The target, a DUF7768 domain-containing protein: MCSPYAGDVEANTARARRYCRYVTNQGGIPLAPHLYLPQFLDEKTERDLALFMDIALLSKCAELWVFGDAISDGMQKEIEYARRKRKPVRYIEEV

The starting design, a 64-residue minibinder: SPFLLMAMKIDPADLPGDASKEQKEEIARRFSRWVGENALDVASMSDDEIRRALRKIIREVLSQ

The binder threads a strand, residues 3 to 8, between two target strands, pairing with the backbone of I29 and L31 on one side and A62, E63, W65 and F67 on the other. Its first helix covers a hydrophobic target surface that includes I29, L31, F40, M53 and L57, while its second reaches target K60.

All structures here are computed, and effects on binding are read from those models rather than measured. Each mutant is built on and compared with the reference, the best design so far.

The first mutant changes L to V at position 4 and A to W at position 28, and is predicted to weaken binding. Binder L4 rests against target L64, M75 and E78, while binder A28 only grazes target I29. Valine may be too short or tryptophan too bulky, but the mutant cannot be placed reliably enough to tell.

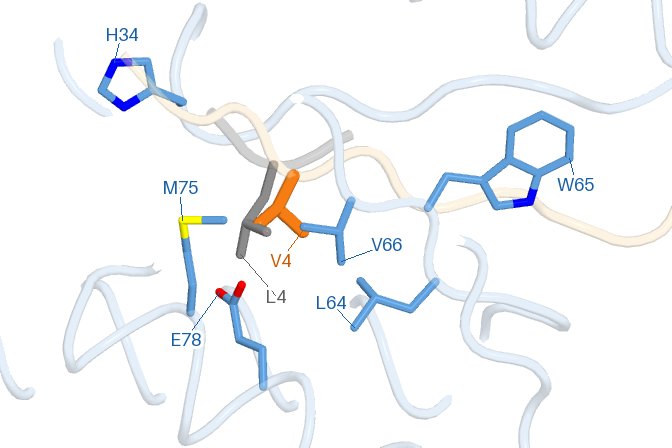
L to V at position 4 near target L64, M75 and E78, with the old side chain gray, the new one orange and target residues blue. In every panel, a dashed line is a polar contact in that particular model; only those that persist from model to model count as bonds in the text.

Changing K to Q at position 21 is predicted to be beneficial. The lysine, in the first helix, holds its positive charge close to target R21. Neutral glutamine removes that likely repulsion and hydrogen bonds to target N25. This mutant becomes the reference.

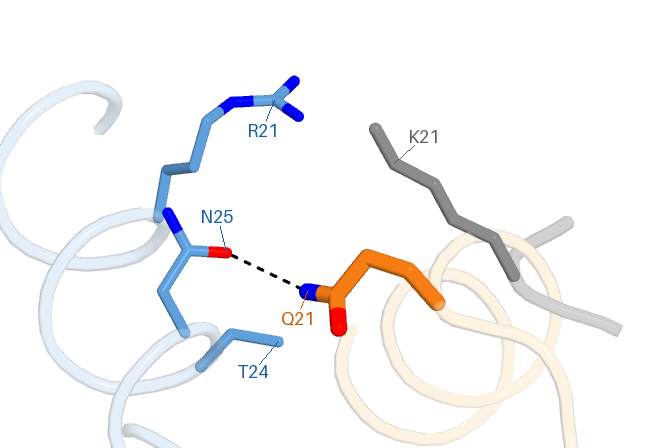
K to Q at position 21, with target R21, T24 and N25.

S to Q at position 32 is predicted to be neutral. From the first helix, both side chains hydrogen bond to the backbone of target P30. Glutamine adds packing against target P30 and L31, but binder Q21 loses its bond to target N25, perhaps cancelling the gain. The reference keeps serine.

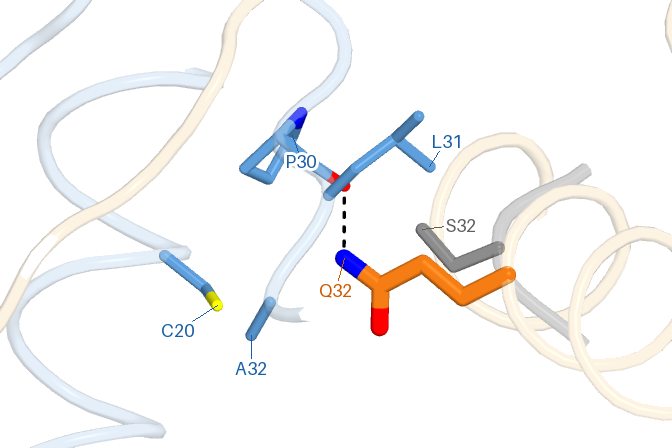
S to Q at position 32, with target P30, L31 and A32.

In the second helix, L to R at position 54 is predicted to be tolerated, with no clear gain. Both residues lean on target I29, so arginine's hydrocarbon stem can probably stand in for leucine. The change is not carried forward.

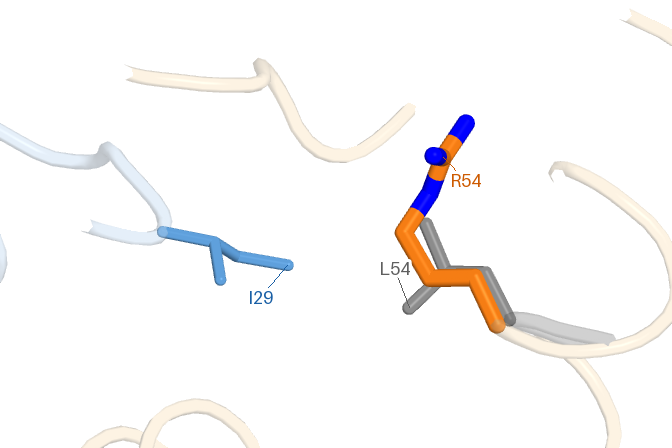
L to R at position 54, beside target I29.

The next mutant combines S to Q at position 1, M to V at position 6, K to R at position 9 and A to W at position 39. It is predicted to be severely damaging. In the reference, binder S1 bonds to target R15, K9 forms a salt bridge with target E63, and A39 touches target F40. Binder M6 reaches among target P33, D54, L57, L58 and C61, a pocket valine might underfill. With no trustworthy model of the new complex, the cause stays open.

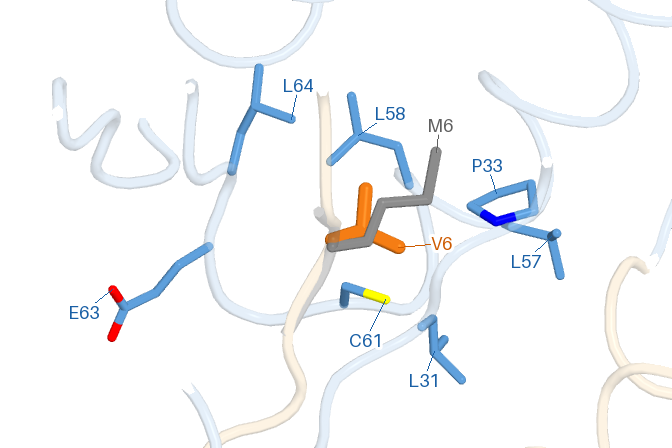
M to V at position 6, with target P33, L57, L58 and C61.

A to V at position 7 is predicted to strengthen binding. This strand residue keeps its backbone hydrogen bonds to target A62 and E63, and now also nestles against target V23, G28, E63 and W65. Valine suits a strand and appears to fill space that alanine leaves empty. It joins the reference.

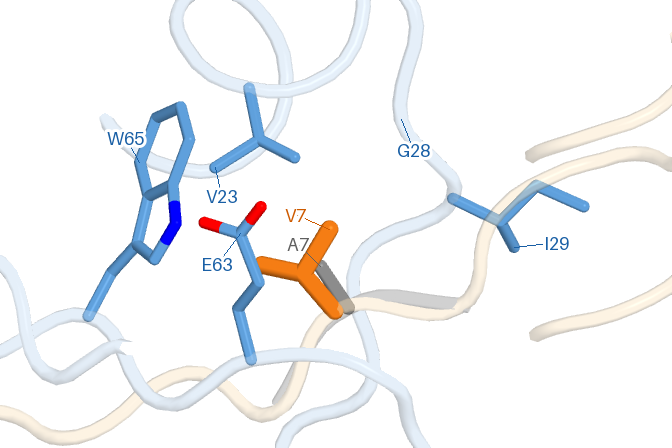
A to V at position 7, with target V23, G28, E63 and W65.

Pairing S to Q at position 32 with I to V at position 50 is predicted to be advantageous, and both are kept. The local contacts explain little: residue 32 still bonds to the backbone of target P30, and residue 50 still touches target K60. Elsewhere, binder L4 gains target P33, M6 gains packing on target L31, and Q21 bonds to target T24, though other contacts lapse. The binder may be settling differently as a whole.

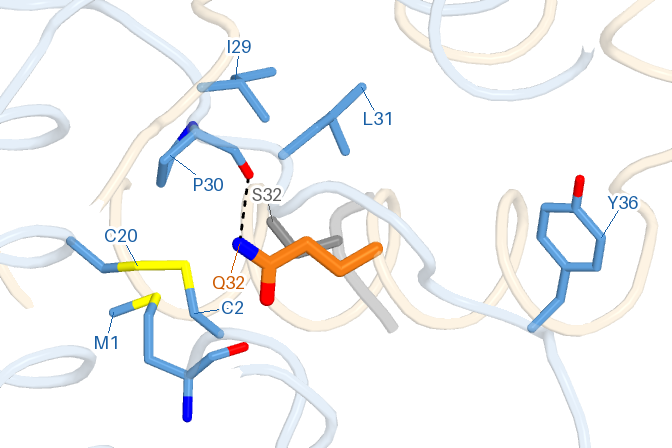
S to Q at position 32, with target C2, P30, L31 and Y36.

Q to E at position 21 is predicted to be deleterious. Glutamine hydrogen bonds to target T24 and N25, whereas glutamate hardly engages the target and forms no salt bridge with its R21. The two side chains are nearly the same shape, which suggests that this spot prefers a neutral amide able to donate hydrogen bonds.

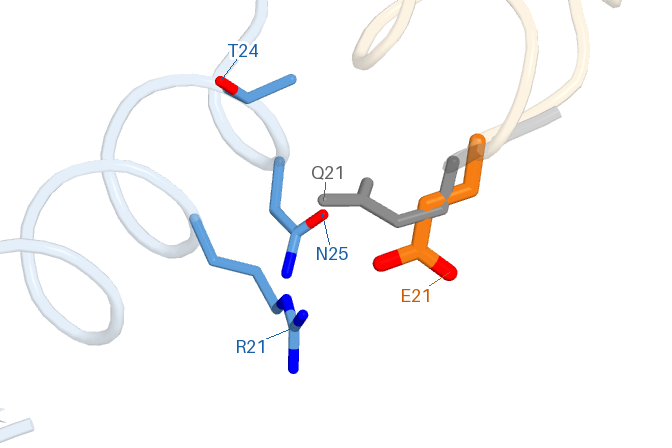
Q to E at position 21, with target R21, T24 and N25.

Three changes in the first helix, E to L at position 25, F to L at position 31 and A to L at position 43, are predicted to weaken binding sharply. Residue 25 gives up its salt bridge with target R21 and its packing on target M1 and T24. Residue 31 no longer reaches target I29, and residue 43 shifts from target M53 to F52 and A56. The lost charge pair and aromatic ring are both plausible causes.

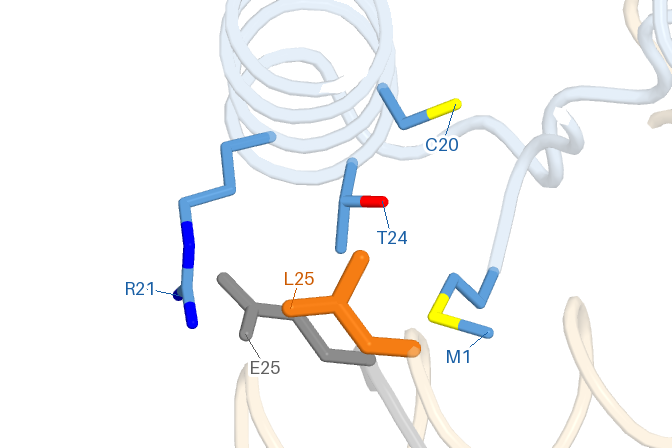
E to L at position 25, with target M1, R21 and T24.

Together, L to G at position 4 and V to I at position 42 are predicted to be damaging. Binder L4 fits against target P33, L64 and M75, which glycine can only skim, and glycine may also loosen the strand. Isoleucine makes fuller contact with target A56, L57 and K60, but that apparently cannot compensate.

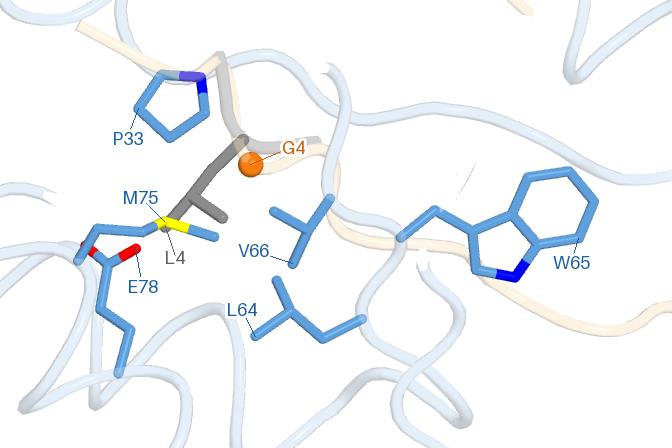
L to G at position 4, with target P33, L64 and M75.

Next come K to R at position 24, G to A at position 36, V to I at position 42 and S to A at position 63. The set is predicted to be beneficial and enters the reference. Binder A36 now sits against target Y36, and I42 against target L57 and K60, where their predecessors made only glancing contact. Residue 24 stays on target T24, residue 63 has no lasting partner, and binder D47 gains a salt bridge with target K60. Closer packing and alanine's preference for helices may both contribute.

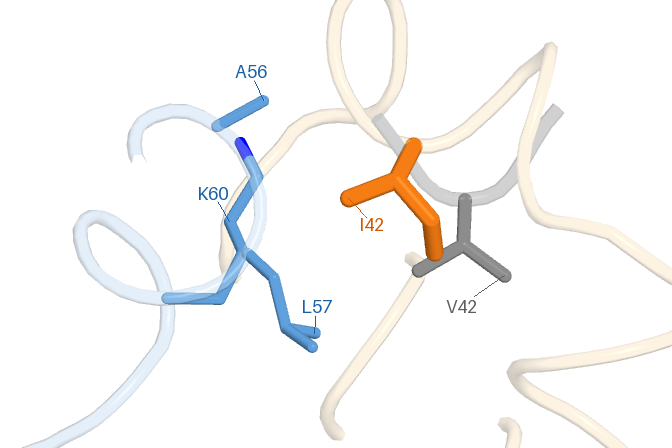
V to I at position 42, with target A56, L57 and K60.

L to I at position 5 is predicted to weaken binding. The residue keeps its backbone pairing with target W65 and its contacts with target Y19, P30, A32 and F67, but loses target C20. Isoleucine branches closer to the backbone than leucine does, so this pocket seems sensitive to shape even at equal size.

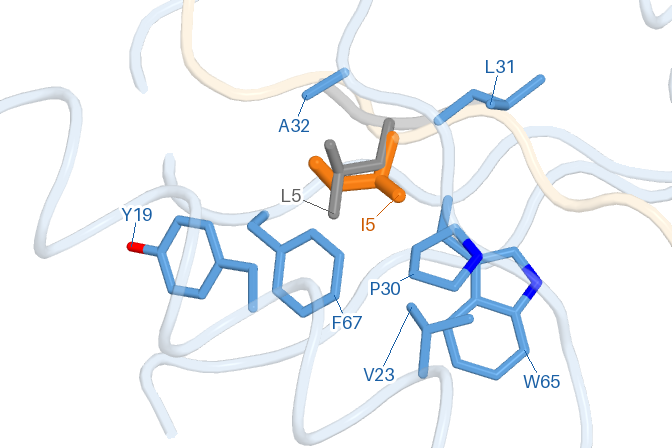
L to I at position 5, with target Y19, P30, A32 and F67.

A mutant with S to T at position 1, P to E at position 2, M to I at position 8 and A to D at position 39 is predicted to be deleterious. Binder T1 keeps only the backbone bond to target R15, E2 retains proline's partners, and I8 loses target K60. Binder D39 leaves target Y36 and bonds to target H34, but brings a charge against hydrophobic target M53. That may be costly, though its share cannot be separated out.

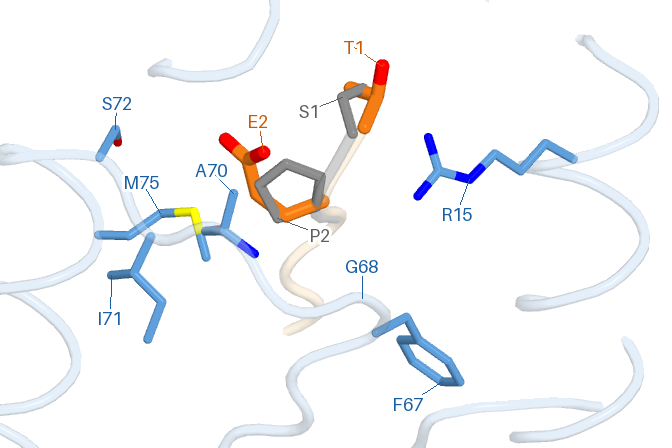
S to T at position 1 and P to E at position 2, with target R15, A70 and M75.

M to N at position 8 with A to N at position 43 is predicted to be highly damaging. Binder N8 keeps the strand pairing and adds a bond to the backbone of target A62, but lets go of target K60. Residue 43 moves from target F52 to A56. Both changes put polar amides where nonpolar groups were packed, and one new hydrogen bond may not repay the cost of shedding their water.

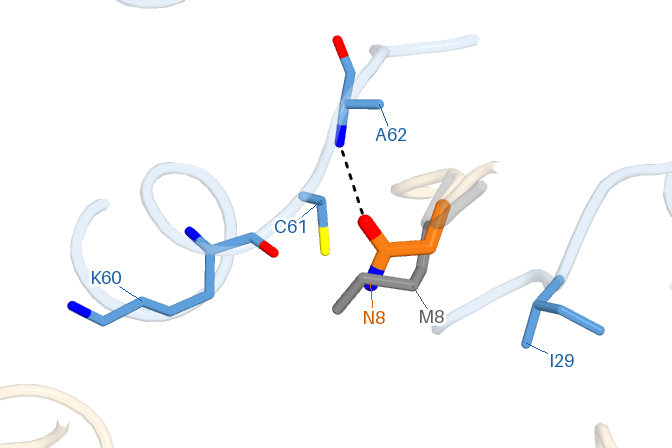
M to N at position 8, with target I29, K60, C61 and A62.

Combining P to A at position 2, I to P at position 10 and A to L at position 39 is predicted to strengthen binding, and all three are carried forward. Alanine has the backbone NH that proline lacks, and binder A2 now pairs with the backbone of target D69 and A70. Binder L39 trades alanine's contact with target Y36 for a hydrophobic patch of target L37, F40, M53 and L57. Residue 10 stays on target I29. The gain could come from the longer pairing, the filled patch or both.

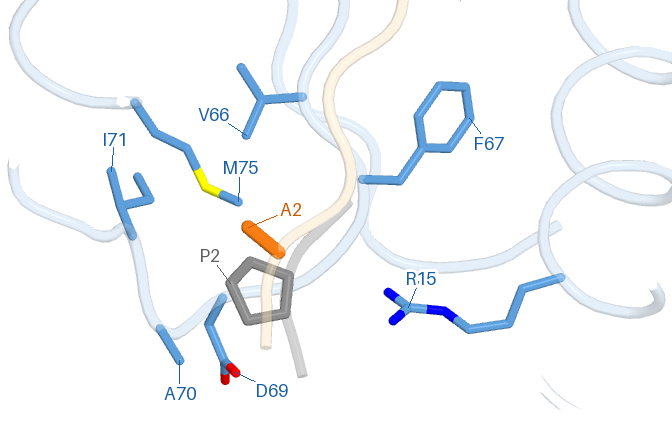
P to A at position 2, with target D69, A70 and I71.

A to Y at position 36 plus I to D at position 42 is predicted to be deleterious. The tyrosine makes firmer contact with target F40, but aspartate abandons isoleucine's packing on target L57 and K60, and binder L39 loses target F40. A short, charged side chain probably suits position 42 poorly, even near a lysine, and the tyrosine may also displace its neighbor.

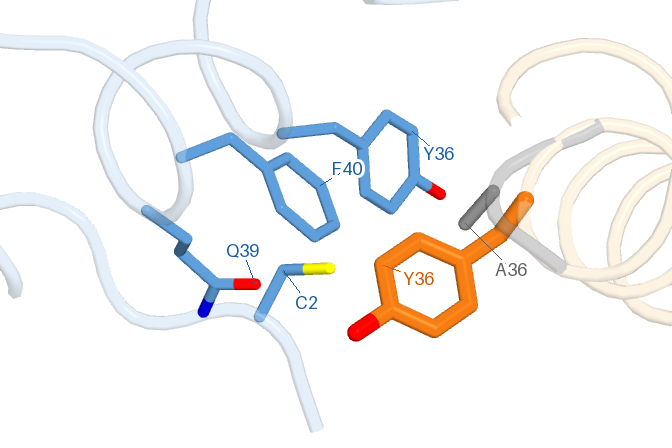
A to Y at position 36, with target Y36, Q39 and F40.

Another mutant changes S to Q at position 1, F to M at position 3, Q to M at position 32 and M to F at position 45. It is predicted to be neutral and is not kept. Residues 1 and 45 bond to target R15 and K60, respectively, through their backbones, which may explain the tolerance. Binder M3 still covers target A16 and Y19, while M32 loses a bond to the backbone of target A32 but lies against target C20, P30 and L31.

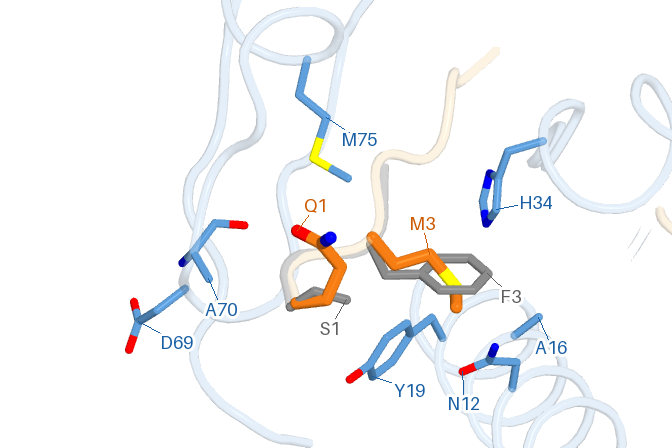
F to M at position 3 and S to Q at position 1, with target A16, Y19 and H34.

A to S at position 2 with L to Q at position 15 is predicted to weaken binding. Serine replaces the backbone pairing with side-chain bonds to the backbone of target F67, D69 and A70, possibly a poorer arrangement. Loop residue 15 loses only a faint touch on target I29, so any cost there may lie within the binder's own fold.

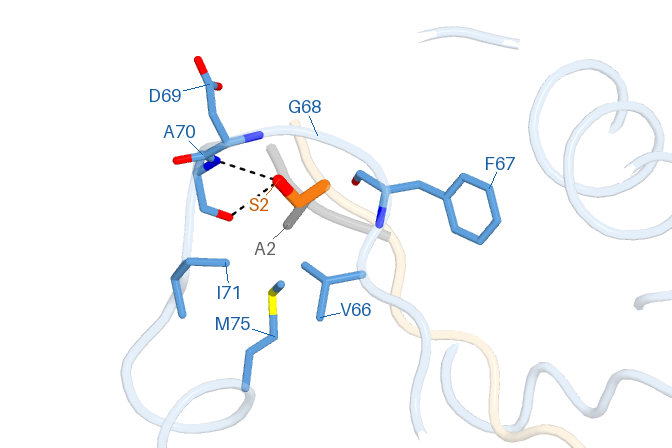
A to S at position 2, with target F67, D69 and A70.

F to P at position 3, V to A at position 7, L to V at position 15 and A to G at position 28 are together predicted to be damaging. Proline, with no backbone NH, loses the pairing with target F67 and packs only against target Y19. Binder A7 gives up valine's packing, reversing an earlier predicted gain. Binder G28 loses target P30, and V15 has no stable contact with the target.

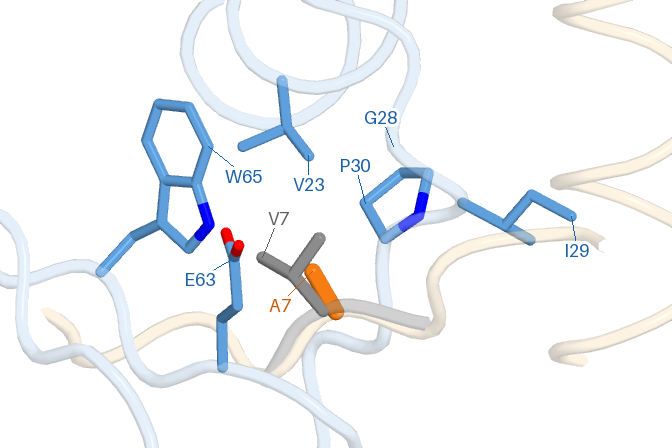
V to A at position 7, with target V23, G28, E63 and W65.

The best design overall is the mutant that added A2, P10 and L39 to the binder's accumulated V7, Q21, R24, Q32, A36, I42, V50 and A63. Its interface is modelled with confidence, and its predicted binding is far better than that of the start.

Its sequence: SAFLLMVMKPDPADLPGDASQEQREEIARRFQRWVAENLLDIASMSDDEVRRALRKIIREVLAQ

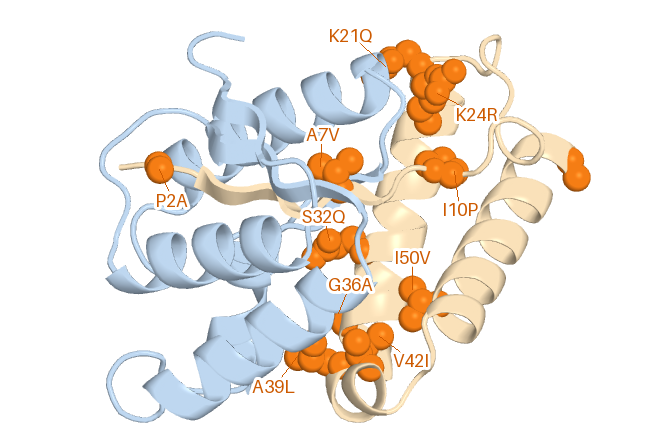
The whole final complex, with the target pale blue, the binder pale orange and side chains that differ from the start as orange spheres.

What does this target want from a binder? The predictions favor a strand that pairs along both edges and carries fitted hydrophobic side chains: phenylalanine or perhaps methionine at position 3, leucine at 4 and 5, methionine at 6 and 8, and valine at 7. Alanine at 2 lets the backbone pairing extend to target D69 and A70.

Along the first helix, they favor a neutral amide at 21 for target T24 and N25, and glutamate at 25 opposite target R21. A largely nonpolar face follows, with phenylalanine at 31, leucine at 39, isoleucine at 42 and alanine at 36 and 43. Positions 32, 45 and 54 appear more forgiving.

Single changes argue against lysine or glutamate at 21, isoleucine at 5 and alanine at 7. The other preferences rest on combined changes and are less certain, but the predictions lean against proline or glycine in the strand, shortening its buried side chains, and placing polar or charged groups at 8, 39, 42 or 43.